Interface edits in a minibinder designed against ribosomal RNA small subunit methyltransferase H

The 70-residue helical minibinder covered a surface formed by an N-terminal helix of the target and the neighbouring loops and strands. Small nonpolar side chains and a tryptophan lay along that helix, next to a polar patch of glutamine, arginine and glutamate. The target was ribosomal RNA small subunit methyltransferase H from Candidatus Cloacimonadota. Nothing was measured experimentally; all structures and binding effects were computational predictions.

Target sequence: MNTYHTPVMLAECVAWLQPRTGGVYVDATLGGGGHTLGMLKAAKGIMVYGFDQDADALAEAKERLSEYGDSCELIGTNFSRLRTELALRKVKSIDGALFDLGVSSHQLDEQSRGFSFDGDAPLDMRMDRGQAYTAADAVNTLTQAELTRIFKEYGEELNAGRIAAKIVKERVKQPLQTTADLARVVESVAGKGSKESLKSKARIFQALRIHVNRELDVLAPALQDAIDLLAPGGRIVVLSYHSLEDRIVKNIFKTAADGCVCPPKAMSCNCGKHKQLALLNKKPLVPSDEETDSNSRSRSVKLRAAEKIMGEK

Starting binder sequence: DDDDDDDDVSDEDKKMVKEVLKELKKLGLDKDLSKIFSKKTLKKILVSMAKNGRTVDEMVELMEILAEDN

Predicted structure:
């Protein structure tokens, strides 16, 4: 094991998932396999299906999970295919699902992948390298209006329009090819070496990552698919790292926890909607100060957990 | 700040959670677990395990694994 991918809130994730002997679990964001290893240690005779489109993550997870080869299957695709891939394996229900959203620590440490603004690497940001569309394609081909929308909505960048305009102006002279090229454009608007410049670079890189990988587009349907697949008493646990991610998770969980939405005066239920989840925490959980101090990735994380209804007791 | 789930806890489940907490203290794991979970969060986890049909032994075993891996 040659990286240090410290799984965020590992004990909390396992505690809320509550792995059971003989259960079937999904790690929708396998990464280096840290959370999956935690599940495998917590209960005997479980099966974990781990999803990740990043070949580097799959290789690391395979090594980390080598002693559990019969107890896990690593699936090289995005969690948007969760329902399809499980159906192909004749998995009709699951006892738990974990989503650790955002960019894994391994991807952040791999400067050649273009996720970090601290290096000078190809402007890539693909989680799935089989995908043709890169961050370079985005910054060099999207309109100024589209770039502004992405930076504002996915990055919450205050200078979204100015940065987008500068990108379009500079790419006419020479296409932006590297993370350093993009960082220089951001710095030309936000100021070199300032605290605000560092924040703007982080927001711009995050926005492009979300856009290139369709992170927000696929999240809500995948969460609903996981909820639908949960057996009674099964658990879903989600770690989110950005307010946009958390809002989606919160809304999906709330909608699944709400029952009938018929008007109050309706004589009978006509909407067909039934409660699917009981929320295990109304407010998101955050990591301890100790974990926050030792694992910088954990500083923004929020944990939400819910249980598939058991039926009436 | 919301603990309305406590109102739904059966007397049997309360007894199980109390027994688990007693056993964890006896094993000396209460300090290790307090580094991971607030007292309120730990109680909610244990109540949810009891409601999910877990035995005292299963609840203690999971907490031991979590305390040792952290």
């Amino acid at each position: 094991m040659n990286t240090y991918h410290t799984p965020v809130m590992l004990a909390e994730c396992v505690a809320w998932l509550q792995p059971r002997t003989g259960g079937v679990y999904v790690d929708a964001t396998l990464g280096g396999g840290g959370h999956t290893l935690g599940m495998l240690k917590a209960a005997k005779g479980i099966m974990v299906y781990g999803f990740d489109q990043d070949a580097d993550a799959l290789a690391e997870a395979k090594e980390r999970l080598s002693e559990y080869g019969d107890s896990c299957e690593l699936i090289g695709t995005n969690f948007s295919r969760l329902r399809t891939e499980l159906a192909l394996r004749k998995v009709k229900s699951i006892d738990g699902a974990l989503f650790d959203l955002g960019v894994s620590s391994h991807q952040l440490d791999e400067q050649s992948r273009g996720f970090s603004f601290d290096g000078d690497a190809p402007l890539d940001m693909r989680m799935d390298r089989g995908q043709a569309y890169t961050a370079a394609d985005a910054v060099n081909t999207l309109t100024q209006a589209e770039l502004t929308r992405i930076f504002k909505e996915y990055g919450e960048e205050l200078n979204a329009g100015r940065i987008a305009a500068k990108i379009v102006k500079e790419r006419v002279k020479q296409p932006l090819q590297t993370t350093a090229d993009l960082a220089r454009v951001v710095e030309s608007v936000a100021g070199k070496g300032s605290k605000e410049s560092l924040k703007s670079k982080a927001r711009i890189f995050q926005a492009l990552r979300i856009h290139v990988n369709r992170e927000l587009d696929v999240l809500a349907p995948a969460l609903q698919d996981a909820i639908d697949l949960l057996a009674p008493g099964g658990r879903i646990v989600v770690l989110s790292y950005h307010s946009l991610e958390d809002r989606i998770v919160k809304n999906i969980f709330k909608t699944a926890a709400d029952g009938c939405v018929c008007p109050p005066k309706a004589m009978s239920c006509n909407c067909g909607k039934h409660k699917q989840l009981a929320l295990l925490n109304k407010k998101p959980l955050v990591p301890s100060d100790e974990e926050t101090d030792s694992n910088s990735r954990s500083r923004s994380v929020k944990l939400r957990a819910a249980e598939k209804i058991m039926g009436e007791k | 700040d919301d603990d309305d789930d406590d109102d739904d806890v059966s007397d049997e489940d309360k007894k199980m959670v109390k027994e688990v907490l007693k056993e964890l203290k006896k094993l000396g794991l209460d300090k290790d677990l307090s580094k991971i979970f607030s007292k309120k969060t730990l109680k909610k986890i244990l109540v949810s395990m009891a409601k999910n049909g877990r035995t005292v032994d299963e609840m203690v075993e999971l907490m031991e694994i979590l305390a040792e891996d952290n």

In the starting model, binder residues Ile36, Phe37, Ile45 and Leu66 covered the nonpolar face formed by target Ala11, Val14, Ala15 and Trp16. Binder Ser48, Asn52 and Arg54 made hydrogen bonds across the polar patch around target Gln18, Arg20, Gly233, Arg235 and Glu307. Each mutant was built on and compared with the template, meaning the best design up to that point. All edits were in the binder.

1. The first mutant carried D1V and K44E. Binder Asp1 had only grazed target Lys283, while Lys44, in helix 4, had rested against target Trp16. The pair was expected to leave the complex with the target about unchanged, and the template was kept. Val1 made no lasting contact, and Glu44 still lay against the tryptophan. That contact probably relied on the methylene groups common to lysine and glutamate more than on charge.

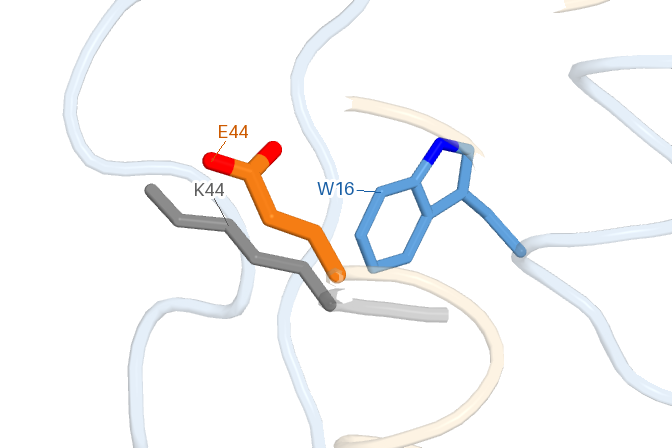
K44E beside target Trp16, with the old side chain in gray, the new one in orange and the target residue in blue. The close-ups each come from a single predicted structure, whose polar contacts are dashed; only those that persist from model to model count as bonds in the text.

2. I45N, G53Q and L66V were made together. Binder Ile45 had covered target Ala15 and Trp16, the loop residue Gly53 had brushed target Arg20, and Leu66, in helix 5, had sat on target Ala11, Val14 and Ala15. The predicted verdict on this variant was a severely impaired binder, and it was dropped. No bound arrangement could be modelled reliably. A polar amide at 45 and a shorter side chain at 66 may both have suited the nonpolar face poorly, although loss of the flexible glycine could also have mattered.

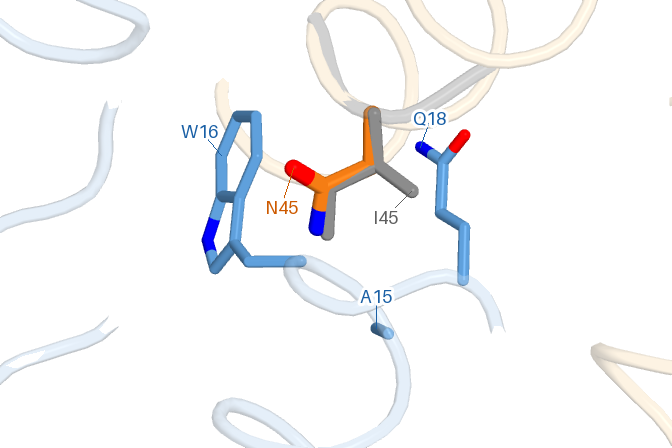
I45N, laid onto the template's pose, with target Ala15, Trp16 and Gln18.

3. This mutant combined T41V, R54Y and L66I. Binder Thr41 had made marginal contact with target Trp16 and Leu285. Arg54 had hydrogen-bonded to the backbone of target Gln18 and lain against target Arg20 despite their like charges, and Leu66 had occupied the nonpolar face. Binding with these edits was predicted to worsen sharply, and none was kept. The binder's position on the target became uncertain. Tyrosine may have failed to replace arginine's hydrogen bond, and β-branched isoleucine may have fitted less well than leucine.

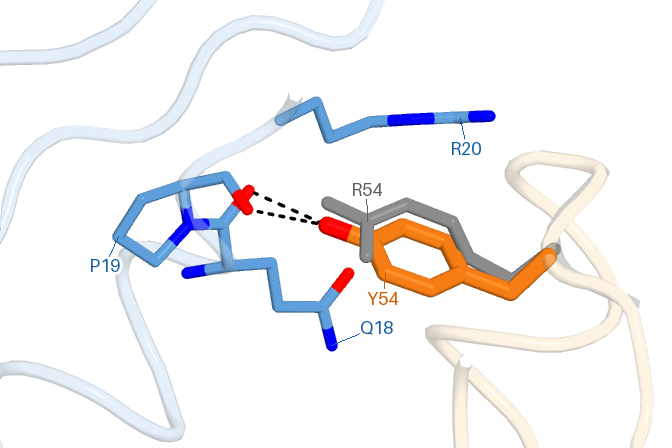
R54Y near target Gln18, Pro19 and Arg20.

4. D2F was paired with L66A. Binder Asp2 had made no persistent contact, whereas Leu66 had spanned target Ala11, Val14 and Ala15. D2F with L66A: a much worse binder by prediction, leaving the template as it was. Phe2 found no steady partner, and Ala66 scarcely reached target Ala11. Elsewhere, binder Asn52 exchanged its hydrogen bond to the target Gly233 backbone for one to target Gln18. Lost nonpolar packing at 66 was the likeliest cause, though an effect of D2F could not be excluded.

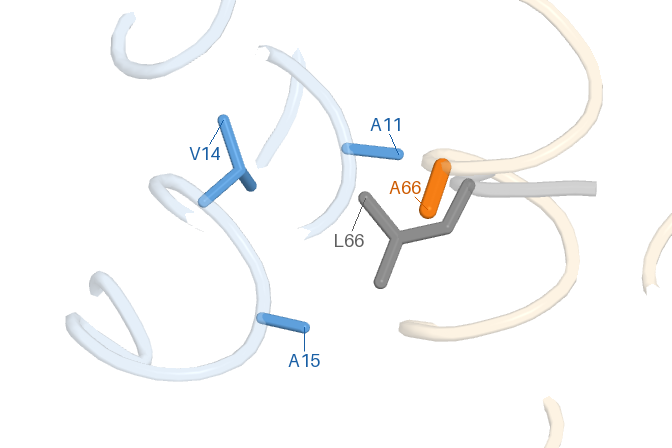
L66A opposite target Ala11, Val14 and Ala15.

5. The next edits were M16K and M49L. Binder Met16, in helix 2, had not steadily engaged the target, and Met49, in helix 4, had leaned on target Gln18. The edits were expected to weaken the complex and were not retained. Lys16 stayed out of contact and Leu49 still met the glutamine. However, binder Ser48 lost its backbone hydrogen bond to target Arg235, and binder Asn52 again switched from target Gly233 to Gln18. Branched leucine may have nudged helix 4, or the new lysine may have disturbed the binder's own fold.

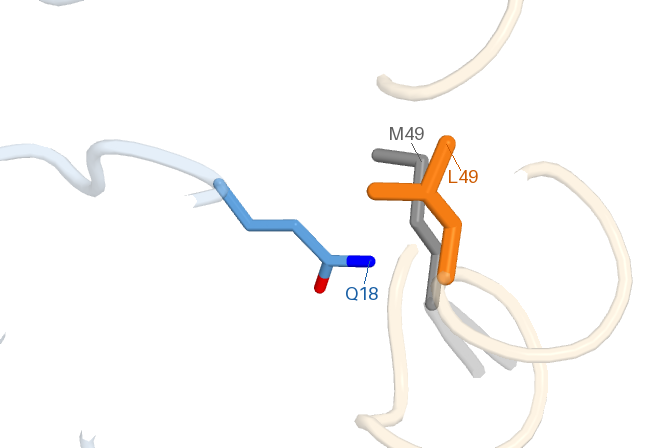
M49L next to target Gln18.

6. S34G and I65V were introduced together. Binder Ser34, in helix 3, had lacked a stable target contact, while Ile65, in helix 5, had touched target Ala42. Binding with these edits was predicted to improve, and the mutant became the template. Gly34 remained out of contact and Val65 still met the alanine, so the contacts did not explain the gain or show which edit produced it.

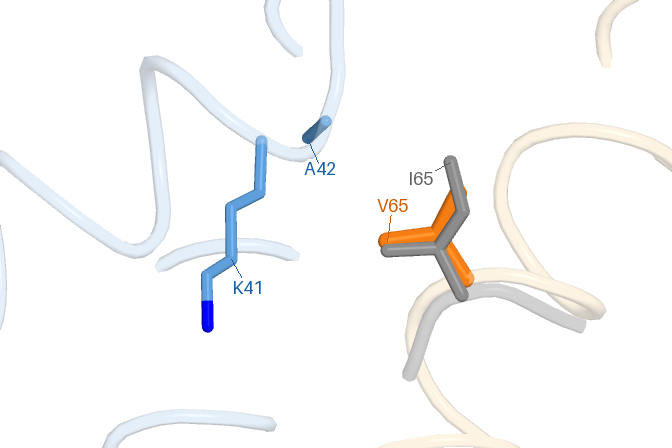
I65V with target Lys41 and Ala42.

7. The new template received D2W, S48Y and R54Q. In that template, binder Asp2 had skimmed target Lys282, Ser48 had hydrogen-bonded to target Gln18 and Arg235, and Arg54 had bonded to the Gln18 backbone. The computed verdict was a greatly impaired binder, and the edits were discarded. The model gave no dependable placement. A tyrosine ring was plausibly too large for the serine's polar niche, and glutamine may have lacked the reach of arginine.

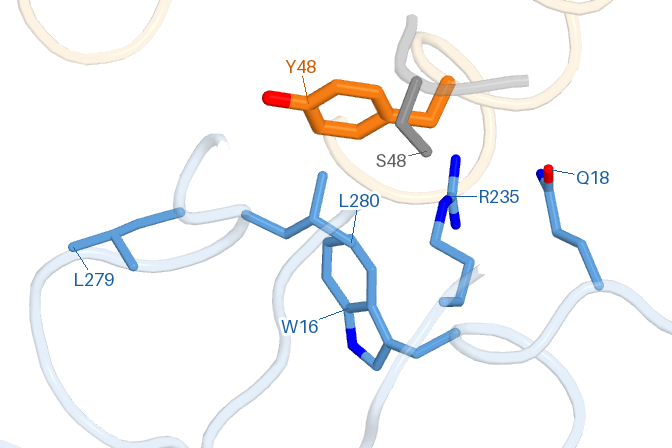
S48Y among target Trp16, Gln18, Arg235, Leu279 and Leu280.

8. M49L was next combined with N52R. Binder Met49 had contacted target Gln18, and Asn52 had hydrogen-bonded to target Glu307 and the Gly233 backbone. M49L with N52R: a worse binder in the prediction, and not carried forward. Leu49 kept its contact. Arg52 kept the Gly233 bond, bonded to target Gln18 and formed a salt bridge with Glu307, but lay close to the positive charge of target Arg235. Binder Ile36 gained contact with target Ala11, while binder Leu62 left Gln18 and Ser48 lost its backbone bond to Arg235. Charge repulsion may have offset the salt bridge, and the loss of the same Ser48 bond in both M49L mutants suggested that leucine also contributed.

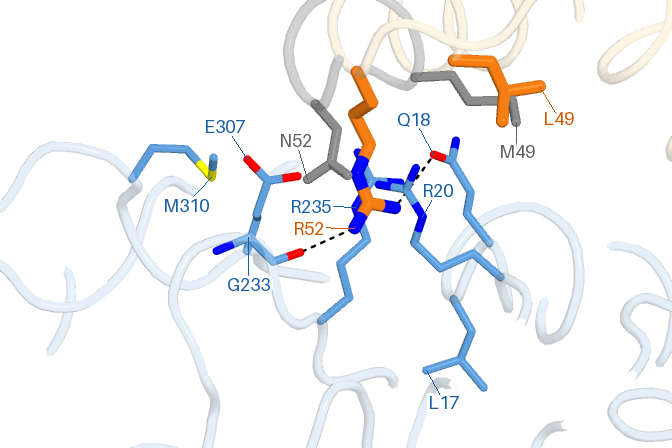
N52R and M49L with target Gln18, Arg20, Gly233, Arg235 and Glu307.

9. This mutant carried F37V and L62M. Binder Phe37 had extended from a loop across target Ala11, Glu12 and Ala15, and Leu62, in helix 5, had rested on target Gln18. The pair was expected to weaken the complex greatly, and the template stood. New contacts could not be assigned with confidence. Valine was probably too small to cover the alanine-rich surface as the phenyl ring had, although the two edits were not tested separately.

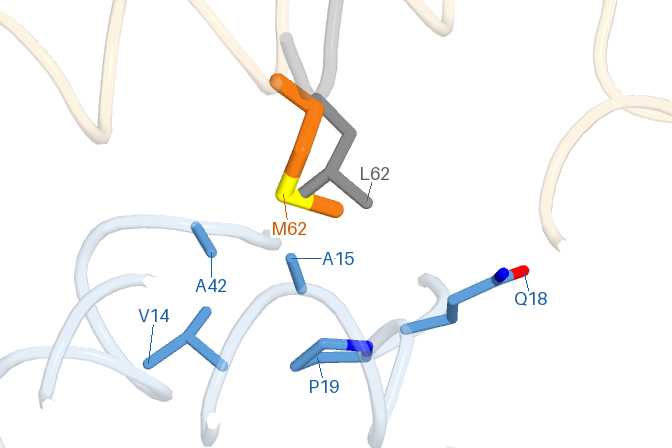
L62M near target Val14, Ala15, Gln18, Pro19 and Ala42.

10. D2W, N52Q and L66Y followed. Binder Asp2 had lightly touched target Lys282, Asn52 had linked target Gly233 and Glu307, and Leu66 had covered target Ala11, Val14 and Ala15. For this variant the predicted verdict was a heavily impaired binder, and it was set aside. No well-defined complex emerged. Glutamine's extra methylene could have misplaced the amide, and tyrosine could have been too bulky and polar for the leucine site.

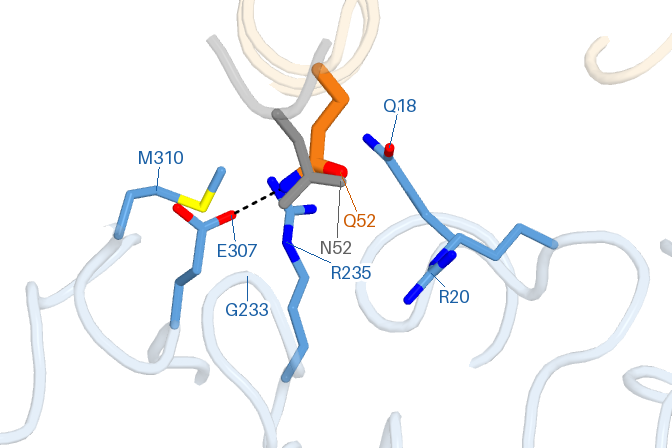
N52Q with target Gln18, Arg20, Gly233, Arg235 and Glu307.

11. D4M accompanied N52Y. Binder Asp4, in helix 1, had had no regular partner, while Asn52 had bonded to target Gly233 and Glu307. Modelled binding with these edits worsened markedly, and neither was adopted. Met4 reached target Leu280. Tyr52 lay against target Arg20 and Gly233 and kept the Gly233 backbone bond, but made none to Glu307. The added packing apparently could not make up for the compact amide's fit to this polar site, though removing the charge at 4 may also have mattered.

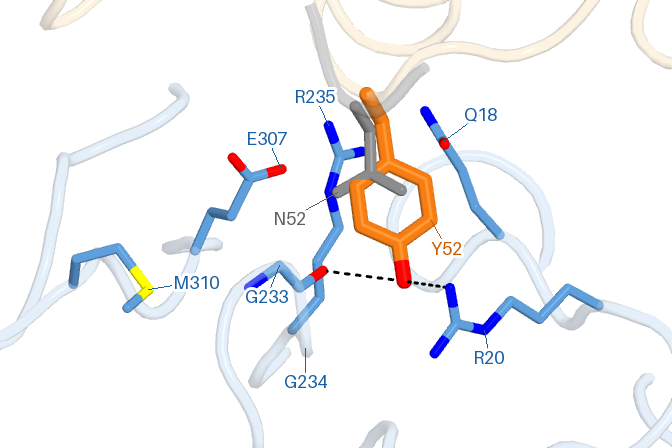
N52Y among target Gln18, Arg20, Gly233, Arg235 and Glu307.

12. The edits here were D5E, T41Y and S48K. Binder Asp5 had formed a salt bridge with target Lys282, Thr41 had just reached target Trp16 and Leu285, and Ser48 had bonded to target Gln18 and Arg235. The three together: a far worse predicted binder, so the template was unchanged. The bound orientation was unresolved. A long, positive lysine beside target Arg235 was a plausible cause, consistent with S48Y in suggesting a need for a small side chain, but the other edits may have shared responsibility.

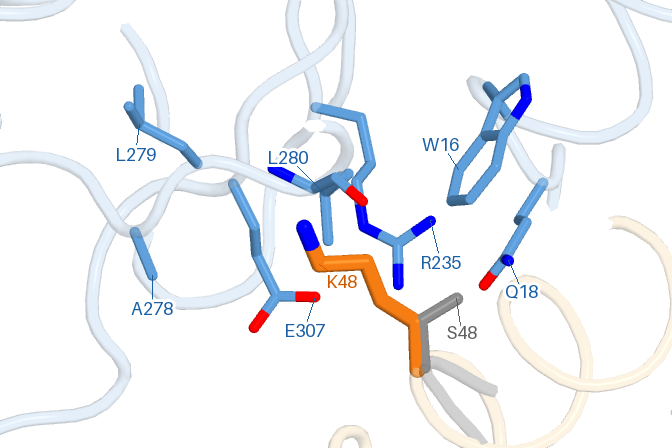
S48K, superimposed on the template's pose, with target Trp16, Gln18, Arg235 and Glu307.

13. T41M, K44R and E61S were made together. Binder Thr41 had been in glancing contact with target Trp16 and Leu285, Lys44 had only brushed Trp16 in this template, and Glu61 had made no sustained contact. The edits were expected to strengthen the complex, and this mutant became the template. Met41 settled against both Trp16 and Leu285, Arg44 hydrogen-bonded to the backbone of target Leu280, and Ser61 stayed free of the target. Flexible, nonpolar methionine probably filled space that threonine had left open, while arginine's guanidinium group offered a far-reaching donor. No single edit could be credited.

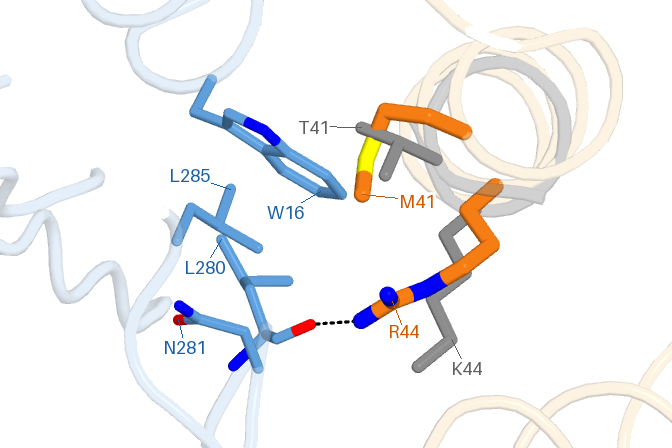
K44R and T41M with target Trp16, Leu280, Asn281 and Leu285.

14. That template received M49E, N52R and L62F. Binder Met49 and Leu62 had both lain against target Gln18, and Asn52 had bonded to target Gly233 and Glu307. The computed verdict was a strongly impaired binder, and the edits were not kept. Glu49 and Arg52 formed salt bridges with target Arg235 and Glu307, respectively, and Phe62 spread over target Val14, Ala15, Gln18 and Pro19. However, Arg52 sat near the like charges of target Arg20 and Arg235. Binder Ser48 lost its backbone bond to Arg235, binder Arg54 its bond to the Gln18 backbone, and binder Glu58 its salt bridge with Arg20. The new bulk and charge appeared to have displaced a more favorable polar network.

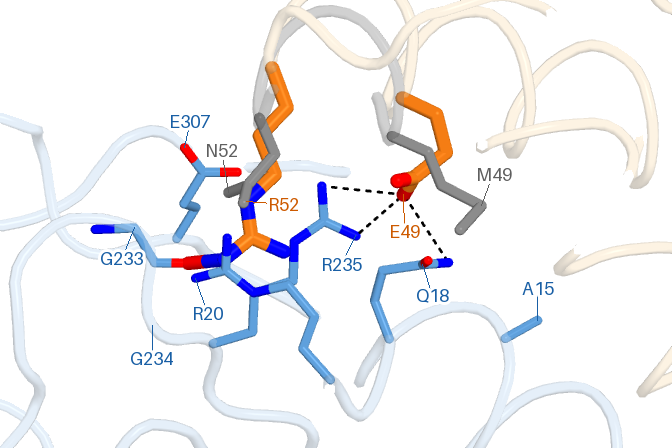
N52R and M49E with target Gln18, Arg20, Gly233, Arg235 and Glu307.

The best design overall was mutant 13, which carried S34G, T41M, K44R, E61S and I65V. It was predicted to bind better than the starting design, and its interface was modelled with confidence.

Final binder sequence: DDDDDDDDVSDEDKKMVKEVLKELKKLGLDKDLGKIFSKKMLKRILVSMAKNGRTVDEMVSLMEVLAEDN

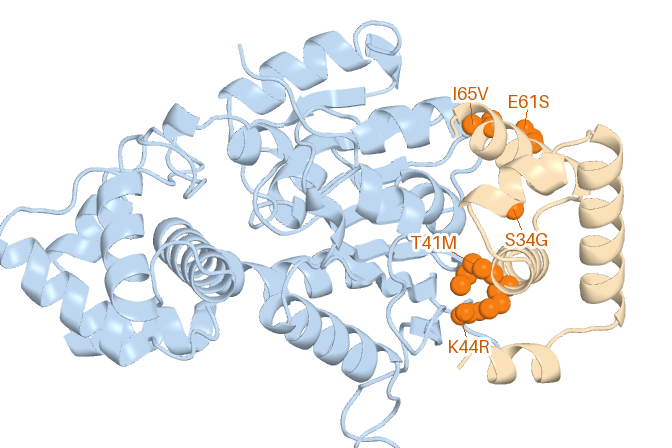
The whole final complex, with the target in pale blue, the binder in pale orange and side chains that differ from the start as orange spheres.

On the target's N-terminal helix, the predictions favored a closely fitted nonpolar cover: an aromatic ring at binder position 37, isoleucine at 45 and leucine at 66. Every mutant that shortened, rebranched or enlarged Leu66 fared much worse, always alongside other edits. Near target Trp16, Leu280 and Leu285, they favored a combination that included a flexible nonpolar side chain at binder 41 and a long hydrogen-bond donor at 44. Valine sufficed at binder 65, against target Lys41 and Ala42, where binder Asp69 also paired with the lysine.

At the polar patch, the predictions favored small hydrogen-bonding side chains, binder Ser48 and Asn52. These were supported by binder Met49, Leu62 and Arg54 around target Gln18, and by binder Glu58 opposite target Arg20. Within the limits of edits made in groups, the predictions argued against bulky or positive residues at 48 and 52, replacement of Met49 or Arg54, and smaller or polar residues at 37 and 45. Extra salt bridges or packing brought no predicted benefit when existing hydrogen bonds in this patch were lost.